A binder at this site on an archaeal antibiotic biosynthesis monooxygenase faces a mixed surface. Hydrophobic side chains on the target's strands lie beside helices and a loop bearing charged and polar groups, so the binder has to cover a greasy patch while accommodating neighbors that prefer water.

Target sequence: MTITLIATMSIREGMMEDAKKALKEGVPKVLANEPGLLEYSPHTVGGKGNENLIIFYEIYKDQEAQKIHGENQRKFDFMHTFGRYVDRNVPVDFKFCSKIL

The starting design is a 93-residue minibinder: EKLSAKEKKETVIKLFVLFSKLAKKNEPFSKIFDKNKDELEEVLENGDSSEEELVQAIMLMRTMFQSVYFYDEDDFEDDEDYRELKKILEKIQ

Co-folded model of the target and the binder:
């Protein structure tokens, strides 16, 4: 059974363009390295007050794929670079989801 | 490692306790723990938590641990609670 996760994180003021650049370079490498990660797509969020938000839409093949993704994130250079742009005072919001259809 | 329903509940309790200990002494752990602790406590206080609810608690705590990664791991590597938490998460499915 697949696992769907919506992760919302806040980017440090003034760093959204740097964050986007890091994601454009890094996300394809993560997907290429993790065959069990079926969806891994960061999005900006529309609307007033959401200027510093990025939402990740993530689908894992199973629990093992989710475990592997977590273990790999500490090893990727891209995550060290991207992590510098994340606002560490705002904890990431996680929503595990189930498809209606 | 595939866990039985009883083993899953024991694991959720152990992970929660370890997170709580880390949260008391490390700001990165404190922030993500405080955000999620009420949901996790609800699962633990329910004597009839389903296997699905226990799996979701494990997945949540694994993801919480991952989110602390934005800090240098070397700040935590000598902490035995951190090492035990990492060991458990790496061992279970």
């Amino acid at each position: 059974m697949t696992i769907t996760l919506i992760a919302t994180m806040s980017i440090r003021e003034g760093m959204m363009e740097d964050a986007k650049k890091a994601l454009k370079e890094g996300v394809p490498k993560v997907l290429a390295n993790e065959p069990g990660l079926l969806e891994y797509s960061p999005h900006t969020v529309g609307g007033k007050g959401n200027e510093n938000l990025i939402i990740f839409y993530e689908i894992y093949k199973d629990q093992e794929a989710q475990k592997i993704h977590g273990e790999n994130q500490r090893k990727f250079d891209f995550m060290h670079t991207f992590g510098r742009y994340v606002d560490r005072n705002v904890p990431v919001d996680f929503k595990f989801c189930s498809k209606i259809l | 490692e595939k866990l039985s329903a009883k083993e899953k509940k024991e694991t959720v309790i152990k992970l929660f306790v370890l997170f709580s200990k880390l949260a008391k002494k490390n700001e990165p752990f404190s922030k993500i723990f405080d955000k999620n602790k009420d949901e996790l406590e609800e699962v633990l206080e329910n004597g009839d938590s389903s296997e699905e609810e226990l799996v979701q608690a494990i997945m949540l705590m694994r993801t919480m641990f991952q989110s602390v990664y934005f800090y240098d791991e070397d700040d935590f590597e000598d902490d035995e609670d951190y090492r035990e938490l990492k060991k458990i998460l790496e061992k279970i499915q």

All structures and outcomes here come from a structural model, so they are plausible predictions that no measurement has confirmed. Each trial is compared with the working design, the best one so far.

## Trial 1: P28→E

P28→E, in the binder's second helix, leaves predicted binding about the same and is not kept. The proline has no consistent partner, whereas the glutamate forms a salt bridge with target R88. Binder K31 meanwhile loses its hydrogen bond to target N89, which may offset the gain.

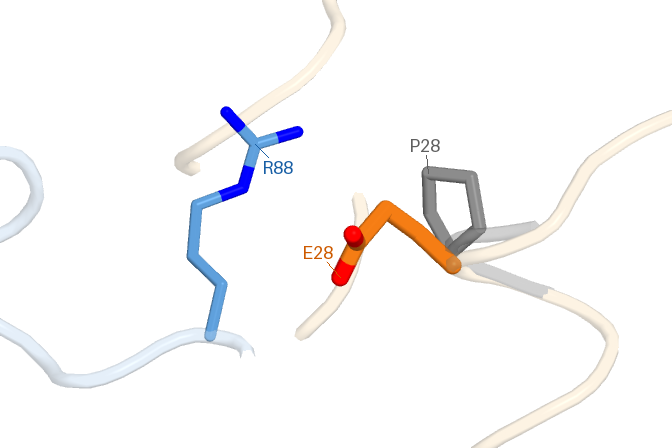
P28→E beside target R88, with the old side chain in gray, the new one in orange and target residues in blue. Each close-up shows one of several predicted models, with close polar atoms joined by dashes; the text follows the consensus of the predictions, so the two can differ.

## Trial 2: K35→V

K35→V, also in the second helix, is predicted to weaken binding, so lysine stays. It lies against target P91, V92 and D93 and pairs with the charge of D93. The shorter, neutral valine reaches only P91. A new hydrogen bond from binder E52 to target S98 apparently does not compensate.

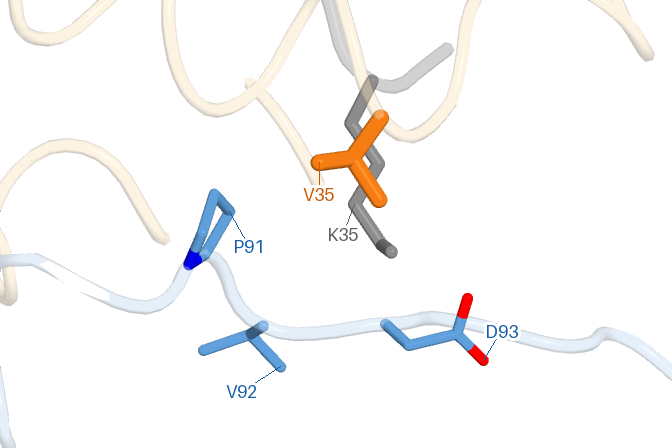
K35→V with target P91, V92 and D93.

## Trial 3: K86→A

With K86→A in the fifth helix, the modelled interface is essentially unchanged, and the replacement is dropped. The lysine only grazes target R74 and the alanine makes no lasting contact, so there seems little to lose.

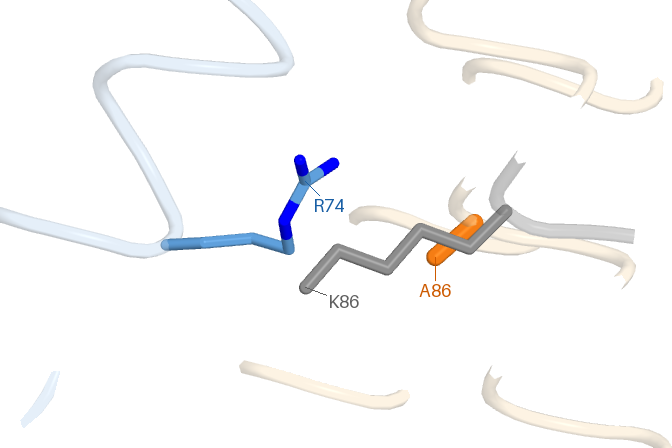
K86→A with target R74.

## Trial 4: R62→E

R62→E, in the third helix, is computed to be unfavorable and is discarded. Arginine rests against target Q66 and K67 and hydrogen-bonds to the former. Glutamate retains only the K67 contact, and the backbone hydrogen bond from binder E90 to K67 also disappears. Placing an acid near that lysine apparently cannot replace arginine's reach and hydrogen bonding.

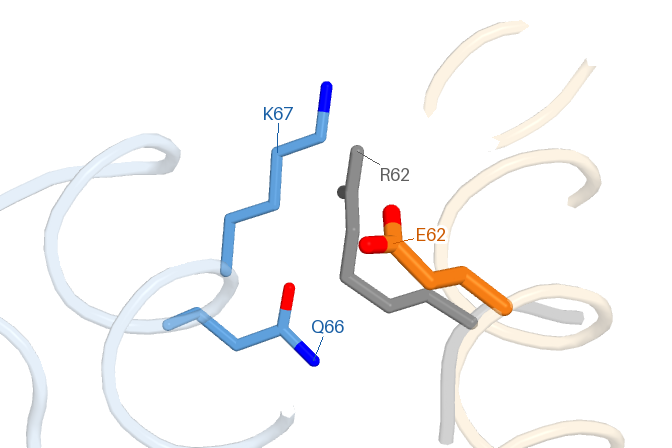
R62→E with target Q66 and K67.

## Trial 5: F29→Y

F29→Y, in the second helix, is predicted to strengthen binding and enters the working design. Neither ring touches the target consistently. Elsewhere, binder Y69 gains a hydrogen bond to target R74, but the contacts do not explain how the added hydroxyl helps.

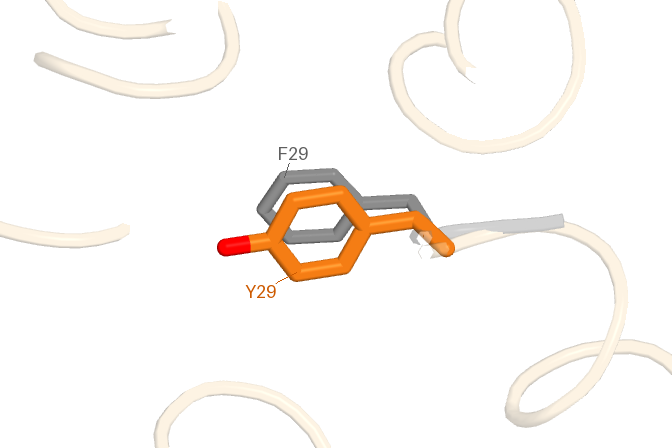
F29→Y, with no target residue near enough to draw.

## Trial 6: T63→Y and L89→E

With T63→Y in the third helix and L89→E in the fifth, the modelled interface deteriorates sharply. Neither is kept. Threonine touches target F94 and hydrogen-bonds to target Q66; tyrosine gives up that bond and extends to target L5 and F96. Position 89 loses a marginal contact with target K67.

The binder's own Q66 gains a hydrogen bond to target Q66, but binder I32 leaves F94 and binder I92 loses its backbone bond to K67. The bulky ring may unsettle the surrounding fit, although either replacement could be responsible.

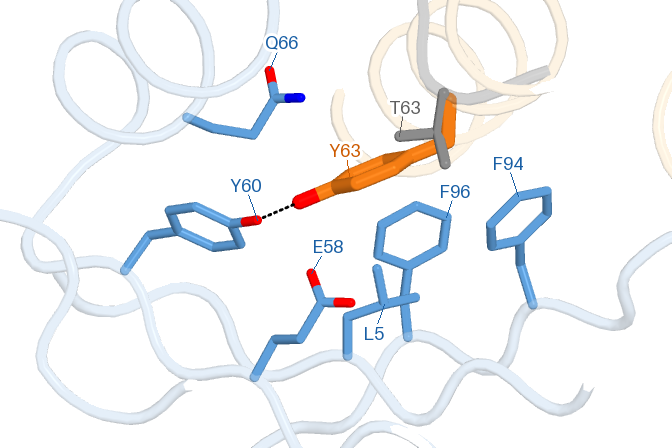
T63→Y among target residues including L5, Q66, F94 and F96.

## Trial 7: R62→Y and Y71→N

A design carrying R62→Y and Y71→N, both in the third helix, is expected to be a weaker binder and is set aside. Position 62 trades its hydrogen bond to target Q66 for one to the backbone of target K67. Asparagine at 71 preserves both the packing and the backbone bond with target R88.

Binder N36 gains hydrogen bonds to the target backbone, but binder K31, K35 and Y69 lose their polar links to target N89, D93 and R74, respectively. These losses may outweigh the gains, though the trial cannot assign them to one replacement.

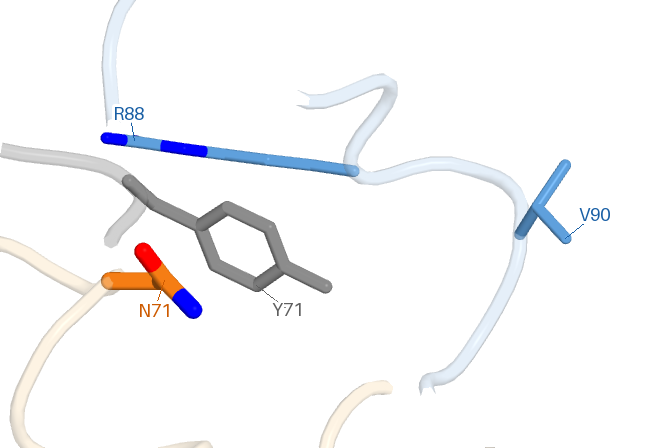
Y71→N with target R88 and V90.

## Trial 8: F70→V

F70→V, in the third helix, is computed to be roughly neutral, and phenylalanine stays. The ring touches target Q73, M79 and G83, while valine reaches only M79. The extra contacts therefore seem to contribute little.

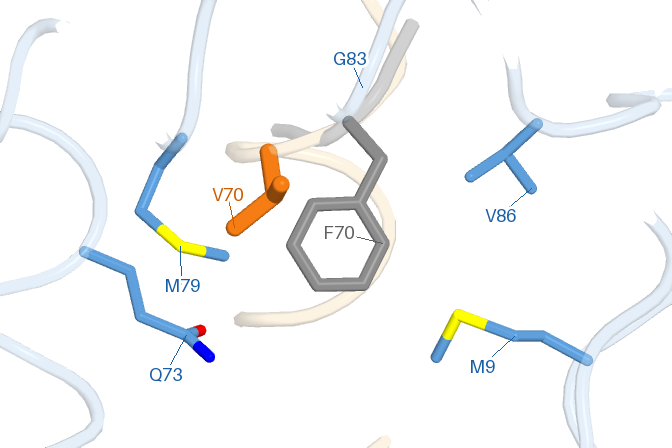
F70→V with target M9, Q73, M79, G83 and V86.

## Trial 9: Q66→E

The modelled interface improves with Q66→E in the binder's third helix, and the replacement is carried forward. Both side chains lie against target G70, but glutamate also forms a salt bridge with target R74, which loses its hydrogen bond to binder Y69. Charge pairing could contribute, though this comparison does not show that the charge is needed.

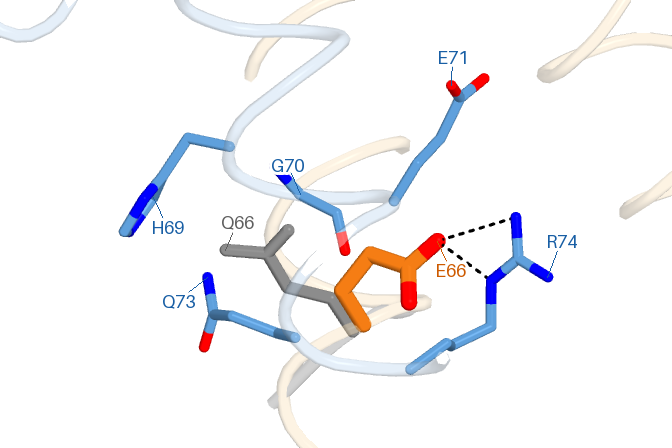
Binder Q66→E with target residues including G70, Q73 and R74.

## Trial 10: I32→A and K86→E

Combining I32→A in the second helix with K86→E in the fifth gives a design predicted to bind more weakly. Both are dropped. Alanine loses isoleucine's contact with target F94 and merely brushes target P91. At 86, a like-charge encounter with target R74 becomes a salt bridge, but binder D72 loses its bridge to target R88. Lost hydrophobic packing is a plausible cause, though it is not isolated here.

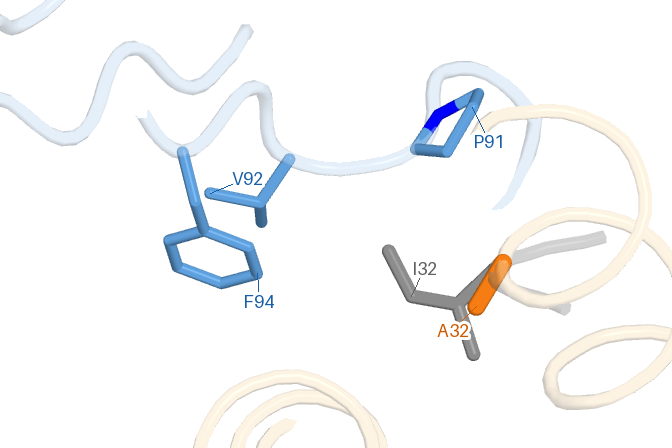
I32→A with target P91, V92 and F94.

## Trial 11: I32→L and Y82→Q

I32→L together with Y82→Q, in the fifth helix, is computed to be unfavorable, so the working design stands. Leucine only skims target P91, V92 and F94, and position 82 has no stable target contact before or after. The result may reflect a preference for isoleucine's shape against F94, but an effect of Y82→Q within the binder remains possible.

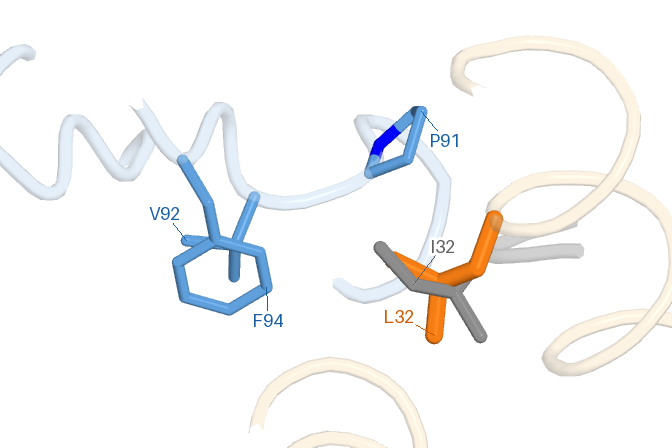
I32→L with target P91, V92 and F94.

## Trial 12: E66→N

E66→N makes little difference to predicted binding, and glutamate remains. Asparagine keeps the contact with target G70 but lacks the salt bridge to target R74. Binder R62 loses its hydrogen bond to target Q66, while binder F70 gains contact with target G83. Since a neutral residue does about as well, the salt bridge alone is unlikely to explain trial 9.

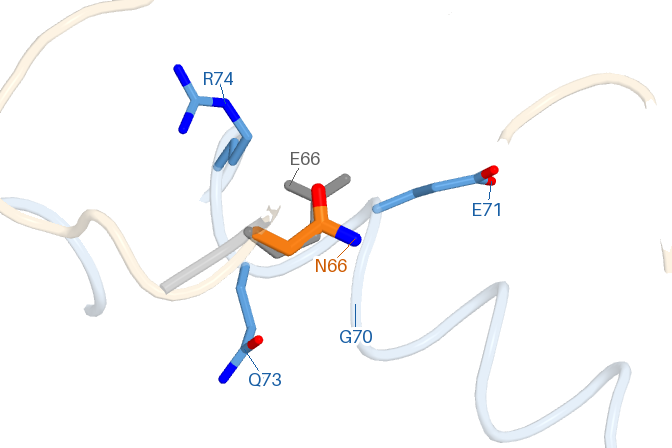
E66→N with target G70, E71, Q73 and R74.

## Trial 13: Q56→E and T63→A

With Q56→E and T63→A, both in the third helix, the binder is predicted to bind more tightly and becomes the working design. Position 56 gives up a faint contact with target S98. Alanine still touches target F94 but lacks threonine's hydrogen bond to target Q66, which now bonds to the backbone of binder M59. Binder K31 and I32 gain packing against target N89 and P91, respectively. A smaller residue at 63 may let the helices settle closer, although the credit cannot be separated from Q56→E.

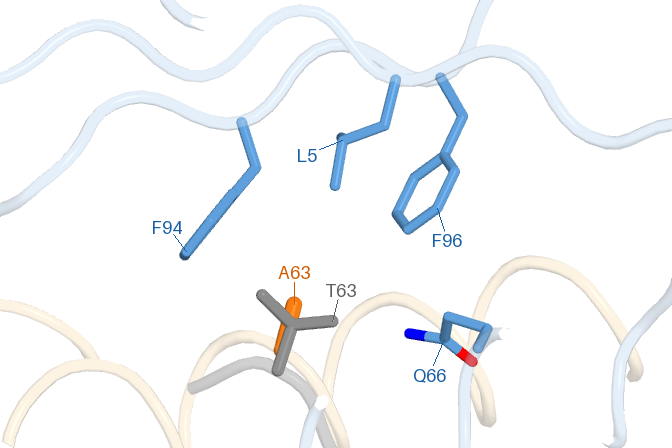
T63→A with target L5, Q66, F94 and F96.

## Trial 14: S4→T and P28→E

S4→T, in a loop near the binder's N terminus, combined with P28→E leaves expected affinity about level. Neither is adopted. Position 4 has no regular contact with the target either way. E28 again pairs with target R88 without evident benefit, perhaps because water competes for these charges.

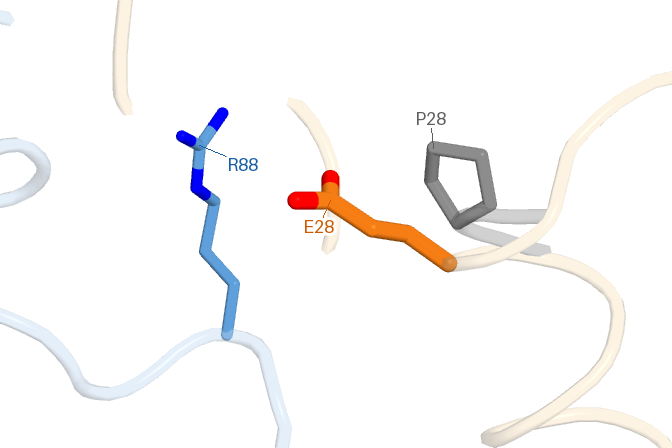
P28→E with target R88.

## Trial 15: K31→P

K31→P, in the second helix, has no appreciable computed effect and is not retained. Proline keeps the contact with target P91 but loses the packing and hydrogen bond at target N89, which thus appear dispensable. Elsewhere, binder F70 leaves target G83 and binder K86 moves away from the like charge of target R74.

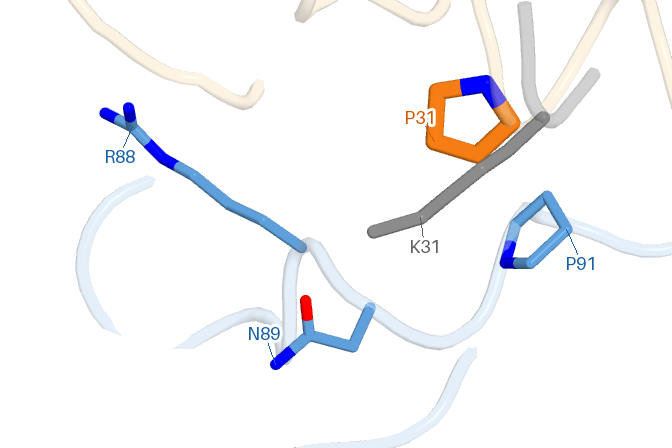
K31→P with target R88, N89 and P91.

## Trial 16: R62→Y

R62→Y on its own is predicted to weaken binding greatly, and arginine stays. Tyrosine adds contact with target G70 and again exchanges the hydrogen bond to target Q66 for one to the K67 backbone. Binder I32 and V55 lose their packing against target F94 and Q63, and binder M59 loses its backbone bond to target Q66. The rigid ring seems to disturb the fit well beyond its own position.

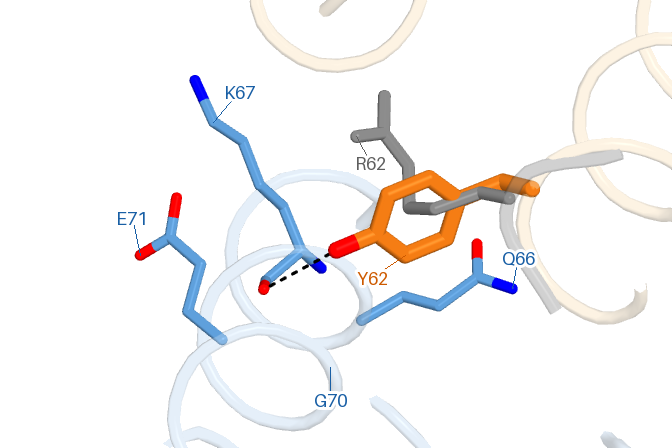
R62→Y with target Q66, K67, G70 and E71.

## The resulting design

The best design is that of trial 13, carrying F29→Y, Q56→E, T63→A and Q66→E. It is expected to be a much stronger binder than the starting design, and its interface is modelled with confidence.

Final sequence: EKLSAKEKKETVIKLFVLFSKLAKKNEPYSKIFDKNKDELEEVLENGDSSEEELVEAIMLMRAMFESVYFYDEDDFEDDEDYRELKKILEKIQ

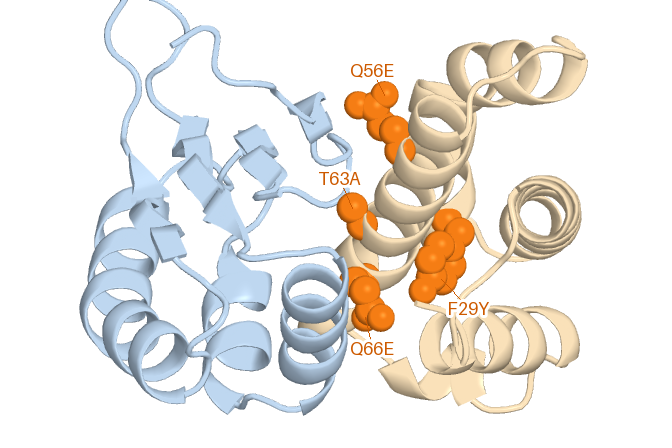
The final complex, with the target in pale blue, the binder in pale orange and side chains that differ from the start as orange spheres.

The predictions favor a binder whose third helix covers target F94 and F96 with M59, L60 and a small residue at 63, supported by isoleucine at 32. M59 and L60 go untested, and the preferences at 32 and 63 rest on paired replacements. Around this core, they favor arginine at binder position 62 against target Q66 and K67, and lysine at 35 against target D93. Glutamate or asparagine suits binder position 66, and tyrosine is preferred at 29 for reasons the contacts leave open. Position 70 tolerates a smaller hydrophobic side chain.

The modelled results argue against an acid or tyrosine at 62, valine at 35, and probably a bulky ring at 63 or looser packing at 32. Additional contacts are no guarantee: a salt bridge from position 28 brings no predicted gain, and the designs in which tyrosine at 62 or 63 touches more of the target lose contacts elsewhere.